The target is a transglutaminase-like domain-containing protein from Fibrobacteraceae.

Target sequence: MTDLTANAPFTKLAKEKGVTTWEALKDYVANLPYGRTSNPKDLSLVLQEGRGTCSGKHAILACIAKENSIPDVHLMVSAFKMSAESTPKVQDVLEHFHLDYIPEAHCYLKENGKFEDYTRPGKFIEDFENTILDTKELTDPENVAVEKTAYHKQFIEKWLDEMFLPYSPEEMWRIREACIMSLSE

Starting nanobody, numbered sequentially along its chain: DVQLVESGGGLVQAGGSLRLSCAASGFDISSSLEYWGRQAPGKGREWVSFIIGPGDLAAYASSVKGRFTISRDNAKNTLYLQMNNLKPEDTALYYCAKSDDDHLGYGRSWGQGTQVTVSS

A model of the two together, with the target as the first chain:
Amino acid sequence: MTDLTANAPFTKLAKEKGVTTWEALKDYVANLPYGRTSNPKDLSLVLQEGRGTCSGKHAILACIAKENSIPDVHLMVSAFKMSAESTPKVQDVLEHFHLDYIPEAHCYLKENGKFEDYTRPGKFIEDFENTILDTKELTDPENVAVEKTAYHKQFIEKWLDEMFLPYSPEEMWRIREACIMSLSE
Amino acid sequence: DVQLVESGGGLVQAGGSLRLSCAASGFDISSSLEYWGRQAPGKGREWVSFIIGPGDLAAYASSVKGRFTISRDNAKNTLYLQMNNLKPEDTALYYCAKSDDDHLGYGRSWGQGTQVTVSS
Repeated sequence: MTDLTANAPFTKLAKEKGVTTWEALKDYVANLPYGRTSNPKDLSLVLQEGRGTCSGKHAILACIAKENSIPDVHLMVSAFKMSAESTPKVQDVLEHFHLDYIPEAHCYLKENGKFEDYTRPGKFIEDFENTILDTKELTDPENVAVEKTAYHKQFIEKWLDEMFLPYSPEEMWRIREACIMSLSE
Repeated sequence: DVQLVESGGGLVQAGGSLRLSCAASGFDISSSLEYWGRQAPGKGREWVSFIIGPGDLAAYASSVKGRFTISRDNAKNTLYLQMNNLKPEDTALYYCAKSDDDHLGYGRSWGQGTQVTVSS
């Protein structure tokens, strides 16, 4: 159990919510409703508005771990296979474009060398680790929105070349957006 | 200011046709993803059809495939949905939407909707 004692901006916000240990913070963040804040570039809003996506939730945790010198906490992003098997709502989009899956990006933590996912209580996706195509550490948690998007788009460009698919990177990004909209409906 | 204004809804008998229009202003429809969604009474929202980029890559929900056709007129900055062989289960508020092209790729704008009612 690690006390959050730093005199630092994100740690102060956690303490204002009555969260005083690293273990309690991880549980608190996992239990926040999933959703975008009013400004994804301002990580303080995850705590102030009480919601976040995988990137916001894990980035605020990484920031607070850094403020408190908690060792071996790494912000990670993985490209993974989003398929009709794992995500039935995207089936119609995938079938229309003759795709078996799309590469989607997911943020999580690596703590002491172990995968840890605080997006929500329970599992993000059954057997997620077996769907991973690529993994990268994000080194600036406060810039997670920009770094995740850049990584995701770069991966898709390389993946399109490797798979000999007939779509441009821009077209594939729009197909990906259609899949995401299908989930939100 | 981004605006999306739907029109063309109404009351129609089963087997009939309607053509919905979505007039866009404040952005160029050729440069984003546009789609039609619908919400039936007492149900959640569902997507109906979308169209991608200048190549007019289009997709349809399985429930409307073969009956509905999405199109756009870039010169008029207008999105269309041609609905044929309408069924009572197509009764819904139909709305058009676009993804907002922020660097996160998750933003959306949508219109107020136009009611389609299909009588048996």

All structures and outcomes here are computed predictions, and none has been confirmed by experiment.

Round 1 makes Tyr35→Arg + Phe50→Arg + Arg108→His in the starting binder, our first reference, and the predicted affinity is lower. In the reference, Phe50 lies against target Val93, Phe97 and Ala178, while binder Tyr35 and Arg108 touch target Met181. The mutant cannot be placed reliably. Arginines plausibly suit this greasy patch poorly, but no single mutation can be blamed.

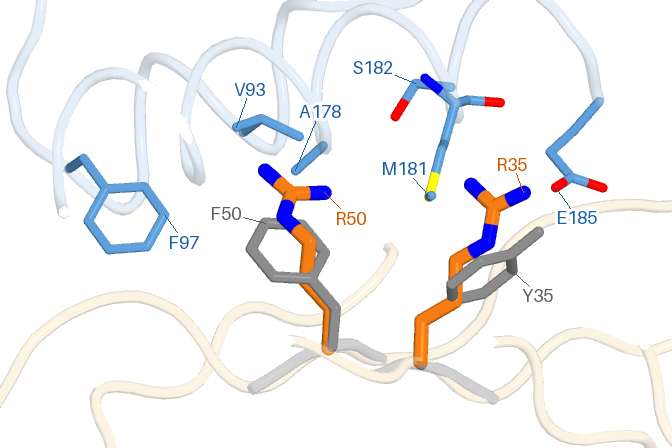
Phe50→Arg + Tyr35→Arg overlaid on the earlier pose near target Phe97 and Met181, with old side chains gray, new ones orange and target residues blue. Dashes in these pictures mark polar contacts in a single prediction; the text follows the consensus of the predictions, so the two can differ.

In round 2, the binder with Leu33→Asn + Tyr35→Asn + Tyr106→Glu is predicted to underperform the reference. Leu33 and Tyr35 both cover target Met181 beforehand, and binder Tyr106 only grazes target Arg36. The new arrangement is uncertain, though small polar asparagines would probably make poor partners for a methionine.

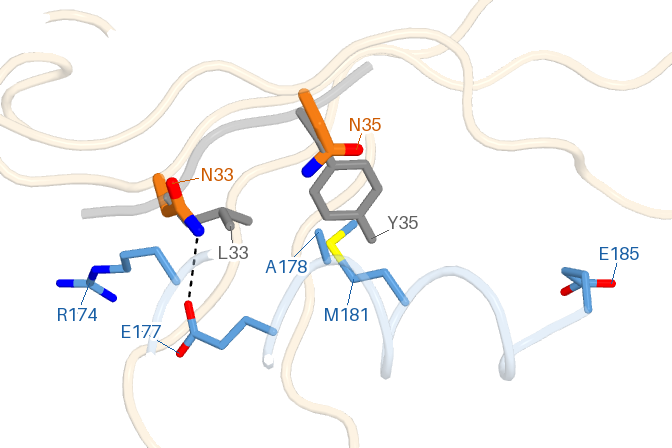
Leu33→Asn + Tyr35→Asn near target Arg174, Ala178 and Met181.

Round 3 tries Ala59→Tyr, and the model expects binding to fall. This CDR2 alanine rests its methyl group on target His96 and Phe97. No dependable pose emerges for the tyrosine, whose ring may simply need too much room.

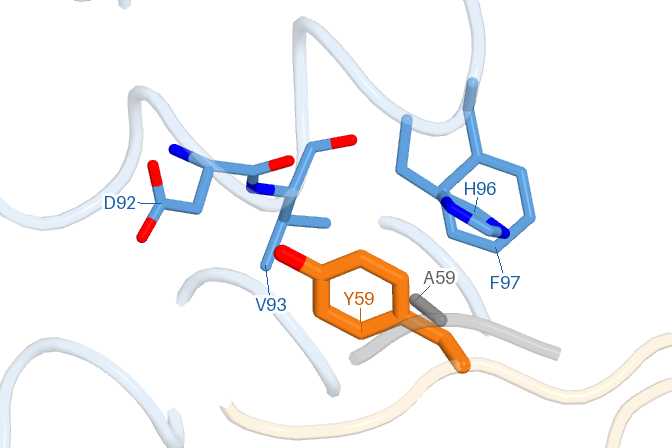
Ala59→Tyr beside target His96 and Phe97.

Ser31→Tyr, in round 4, likely leaves complex formation about unchanged, so the reference stays. This CDR1 serine hydrogen-bonds to target Arg174 through its backbone. Tyrosine has the same backbone, which could explain the tolerance, although the mutant's pose is too uncertain to check.

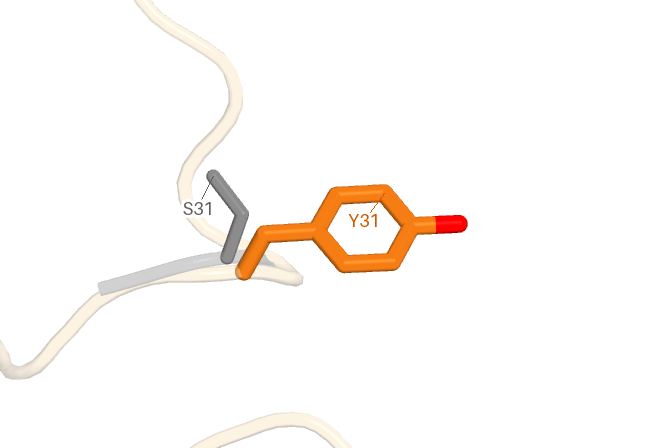
Ser31→Tyr, with no target residue near enough to draw.

In round 5, the binder with Phe50→Leu + Leu57→Tyr + Gly107→Glu is expected to bind about as avidly as the reference, and is not kept. The pose shifts: Leu50 meets target Ala178 and Met181, while binder Tyr57 leaves target Tyr167 and Glu171 to cover Val93, His96 and Phe97. Binder position 107 still has no stable partner. A salt bridge to target Lys153 appears and a hydrogen bond to target His96 disappears, so gains and losses may cancel.

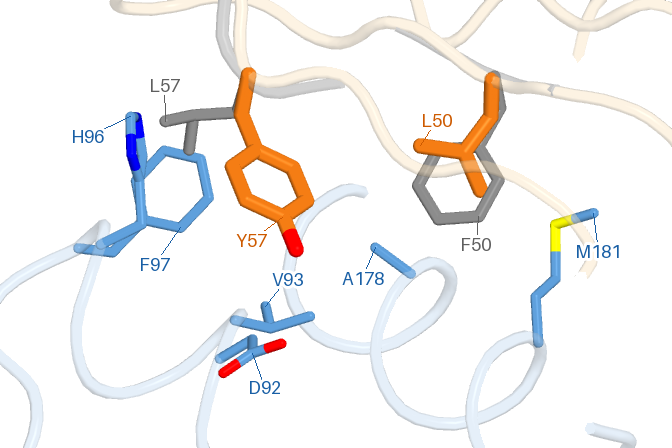
Phe50→Leu + Leu57→Tyr near target His96, Phe97 and Met181, with the old binder overlaid on the new pose.

For Ser99→Val, in round 6, predicted binding is higher, making this the new reference. This CDR3 position moves its contact from target Met181 to Glu177. Binder Trp47 and Phe50 now settle onto that methionine, with Trp47 leaving target Asp92. Replacing a hydroxyl with a branched hydrocarbon may help the neighboring hydrophobic residues pack together.

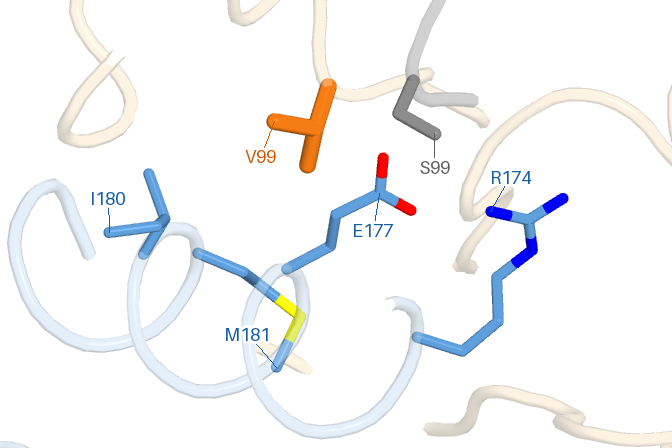
Ser99→Val near target Glu177 and Met181.

After Tyr35→Trp, in round 7, the computed affinity is lower. In the reference, Tyr35 touches target Met181 and Glu185 and hydrogen-bonds to the latter. Tryptophan's placement is unresolved, but it is bulkier and lacks the hydroxyl, suggesting that being aromatic is not enough here.

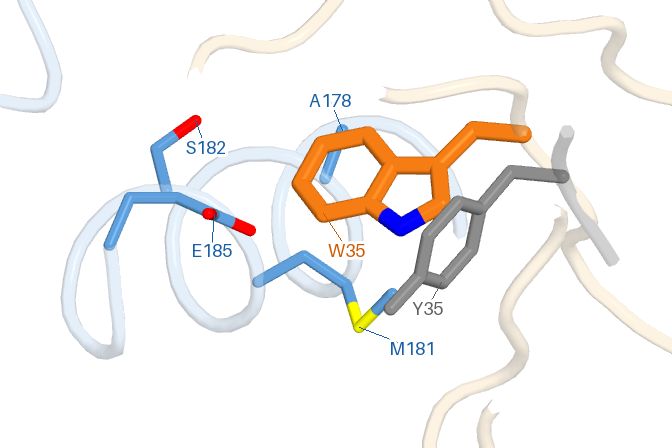
Tyr35→Trp near target Met181 and Glu185.

Round 8's binder, with Ile52→Glu, is predicted to fall far short of the reference. Ile52, in CDR2, nestles against target Phe97, Arg174 and Ile175. The mutant has no trustworthy pose. Burying a carboxylate among hydrophobic groups probably costs more than the nearby arginine can repay.

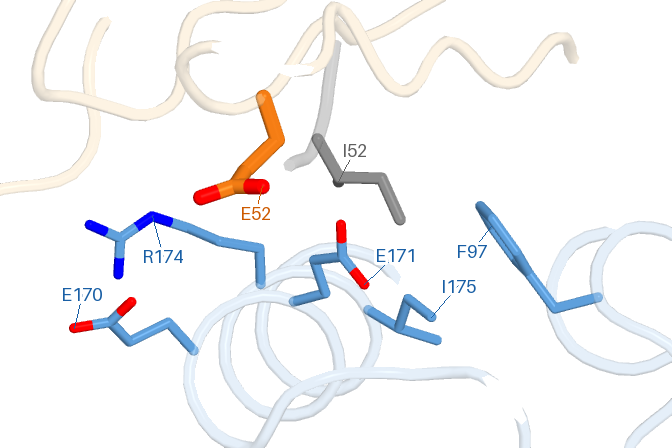
Ile52→Glu among target Phe97, Glu171, Arg174 and Ile175.

For Phe50→Met + Arg108→Ser, in round 9, the model expects binding to drop sharply. Beforehand, Phe50 covers target Phe97, Ala178 and Met181, and binder Arg108 forms a salt bridge with target Glu185. The new contacts are unclear. Serine cannot supply that charge, and flexible methionine may fit less snugly than the ring, so either could be responsible.

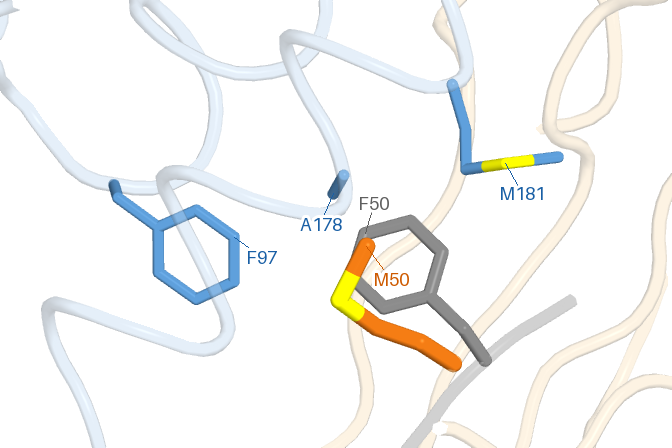
Phe50→Met beside target Phe97, Ala178 and Met181.

In round 10, Ile52→Leu + His103→Asp + Tyr106→Ile likely makes little difference to complex formation, and is not carried forward. Leu52 keeps only the contact with target Arg174. Two previously marginal CDR3 positions engage: Asp103 forms a salt bridge with target Lys41, and binder Ile106 lies on target Ile180 and Met181. These gains may offset the thinner packing in CDR2.

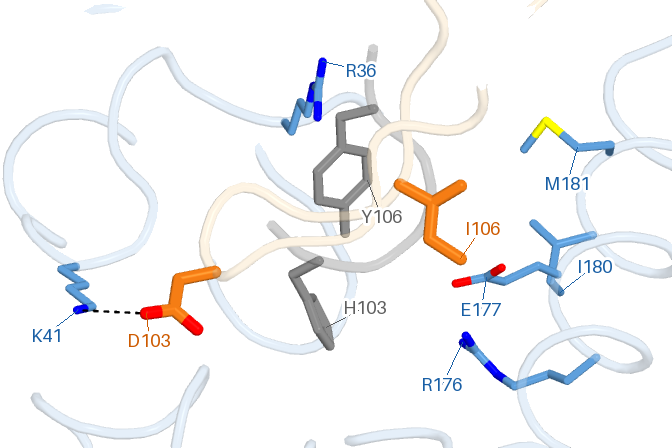
His103→Asp + Tyr106→Ile near target Lys41, Ile180 and Met181, with the old binder overlaid on the new pose.

With Ser32→Trp + Tyr35→Ile + Val99→Lys, round 11's binder is expected to bind far less avidly than the reference. Ser32 only brushes target Arg174 and Glu177 beforehand, and the mutant cannot be positioned with confidence. Added bulk at binder position 32, the missing hydroxyl at 35 and a long charged chain at 99 are all possible causes.

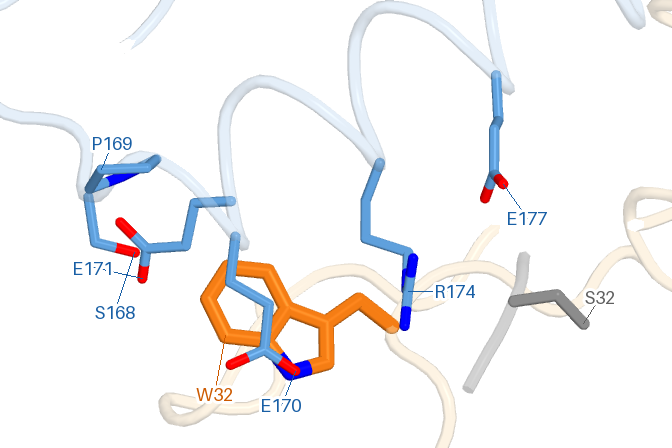
Ser32→Trp overlaid on the earlier pose near target Glu171, Arg174 and Glu177.

For Ile52→Thr + Ala59→Gln, in round 12, modelled binding is lower. With no reliable new pose, we can only reason from the old one. Threonine brings less hydrocarbon to target Phe97 and Ile175, and glutamine may crowd target His96, echoing round 3.

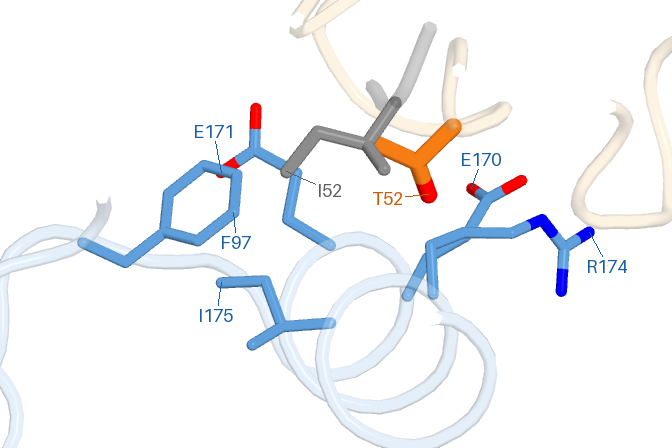
Ile52→Thr overlaid on the earlier pose near target Phe97, Arg174 and Ile175.

After Gly105→Glu, in round 13, the predicted affinity is about the same, and the reference stands. This CDR3 glycine has no lasting contact, whereas glutamate reaches target Arg36, Pro40 and Thr53. Added contacts do not always bring a gain, and these do not reveal why.

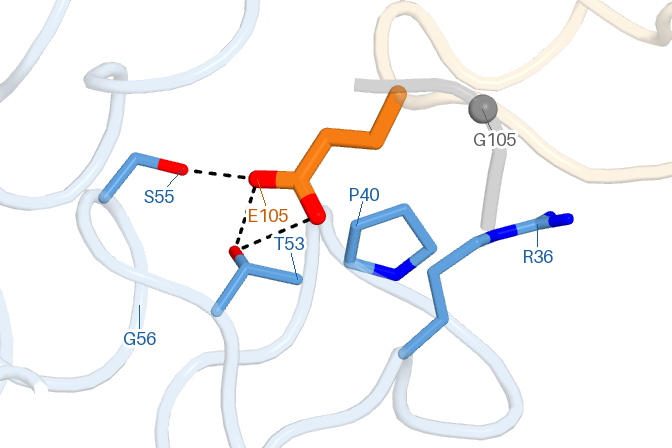
Gly105→Glu near target Arg36, Pro40 and Thr53, with the old binder overlaid on the new pose.

In round 14, the binder with Ser31→Asp + Ile52→Tyr is predicted to underperform the reference by a wide margin. Its pose is unsettled. Aspartate could in principle keep the backbone bond to target Arg174, so suspicion falls on tyrosine overfilling the space by target Phe97 and Ile175, although this round cannot separate the two.

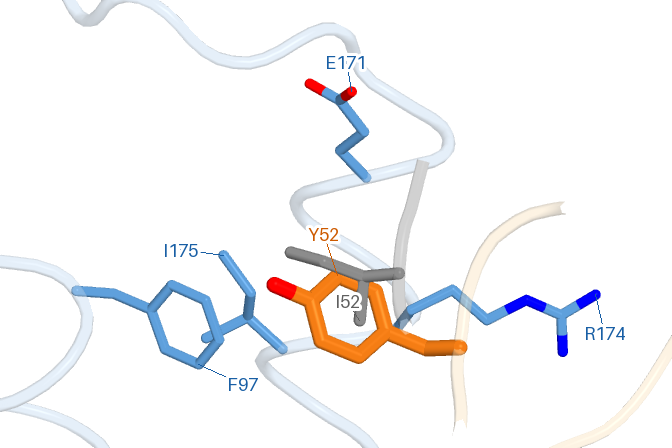
Ile52→Tyr among target Phe97, Arg174 and Ile175.

Round 15 tries Tyr106→Val + Gly107→Leu, and the model expects binding to rise. Both mutations join Val99 in the reference. Where Tyr106 only skims target Arg36, the compact valine sits against target Ile180, a natural hydrophobic pairing. Binder position 107 still just grazes that arginine. Elsewhere, binder Asp101 gains a backbone hydrogen bond to target Arg176, and binder His103 bonds to target His152. CDR3 may be better seated overall, despite bringing its Asp100 near the like-charged target Glu177.

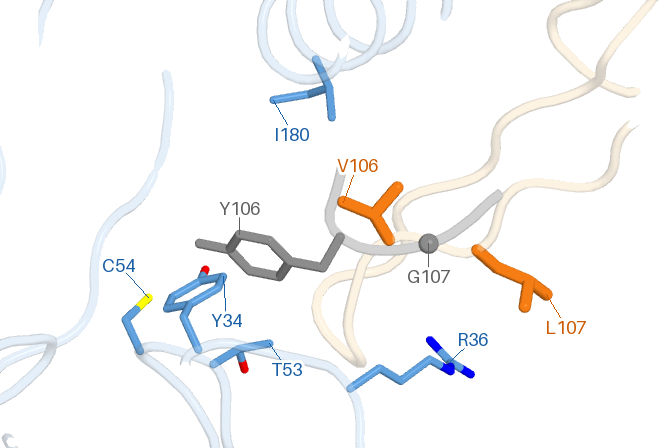
Tyr106→Val + Gly107→Leu near target Arg36 and Ile180.

Round 16 repeats Gly105→Glu, which is now predicted to strongly disfavor complex formation. In this reference, Gly105 makes a backbone hydrogen bond to target Arg36. Glutamate instead meets target Tyr34, and binder Tyr35 and Tyr95 lose contacts with target Glu185. Compare round 13: the altered loop seems unable to accommodate a side chain it once tolerated, so a mutation's effect depends on its neighbors.

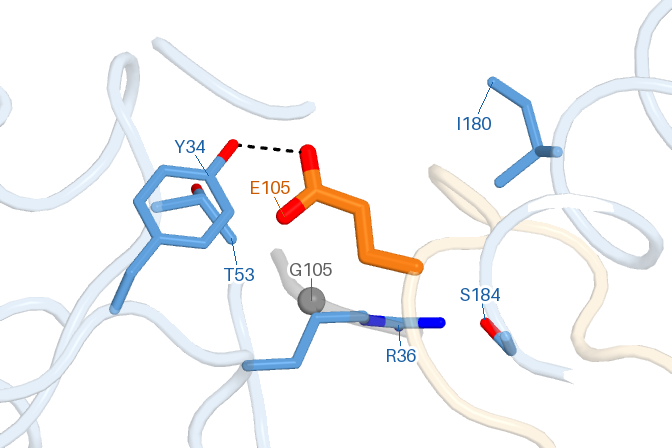
Gly105→Glu near target Tyr34 and Arg36, with the old binder overlaid on the new pose.

In round 17, the binder with Ser32→Val + Gly55→Arg + Ala58→Thr is expected to bind more avidly than the reference, and replaces it. Gly55 has no regular partner, but arginine reaches out to form a salt bridge with target Glu171 and a hydrogen bond to the backbone of target Pro166. Binder Val32 remains peripheral, Thr58 loses the backbone bond to target His96, and binder Ile52 slips off target Phe97. The arginine is the most plausible source of the gain, though it is not tested alone.

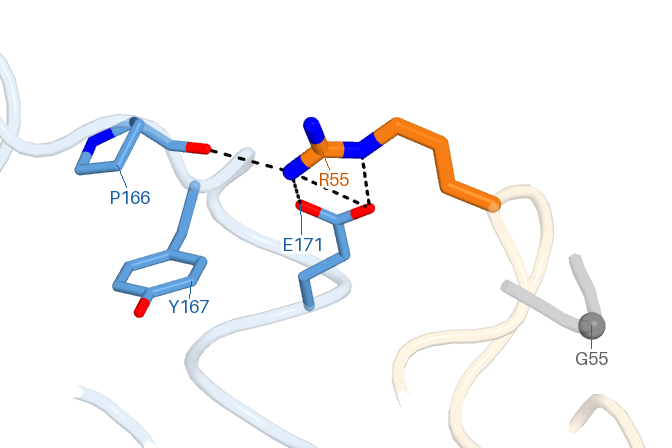
Gly55→Arg near target Pro166, Tyr167 and Glu171, with the old binder overlaid on the new pose.

The best design therefore carries Ser32→Val + Gly55→Arg + Ala58→Thr + Ser99→Val + Tyr106→Val + Gly107→Leu. It is predicted to bind far better than the starting nanobody, with moderate confidence in the modelled interface.

Final sequence: DVQLVESGGGLVQAGGSLRLSCAASGFDISSVLEYWGRQAPGKGREWVSFIIGPRDLTAYASSVKGRFTISRDNAKNTLYLQMNNLKPEDTALYYCAKVDDDHLGVLRSWGQGTQVTVSS

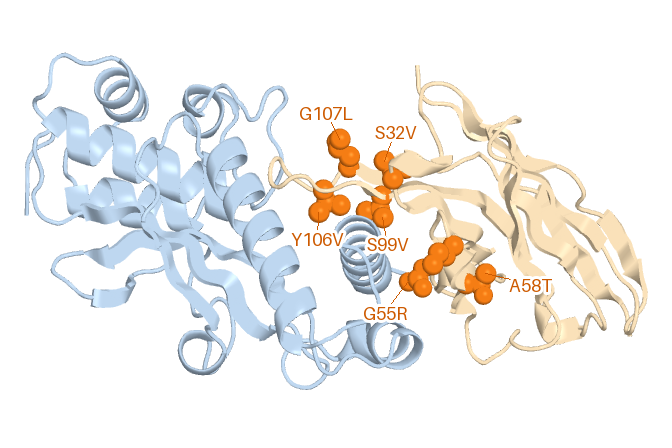
The whole final complex, with the target pale blue, the binder pale orange and side chains that differ from the start as orange spheres.

The predictions favor a closely fitted hydrophobic face, built from binder Leu33, Tyr35, Trp47, Phe50, Ile52, Leu57 and Ala59, over the target helices bearing Phe97, Ile175, Ala178 and Met181. Single mutations support tyrosine at binder position 35, where it bonds to target Glu185, an aliphatic chain at 52, a small one at 59 and valine at 99. Leucine is tolerated at 50 or 52, at least alongside other changes.

Around that face, with evidence only from combined mutations, they favor binder Arg55 reaching target Glu171 and binder Val106, accompanied by Leu107, against target Ile180. With that CDR3, position 105 is best left as glycine. They disfavor charged, polar or oversized replacements in the hydrophobic center, especially at binder positions 35, 52 and 59.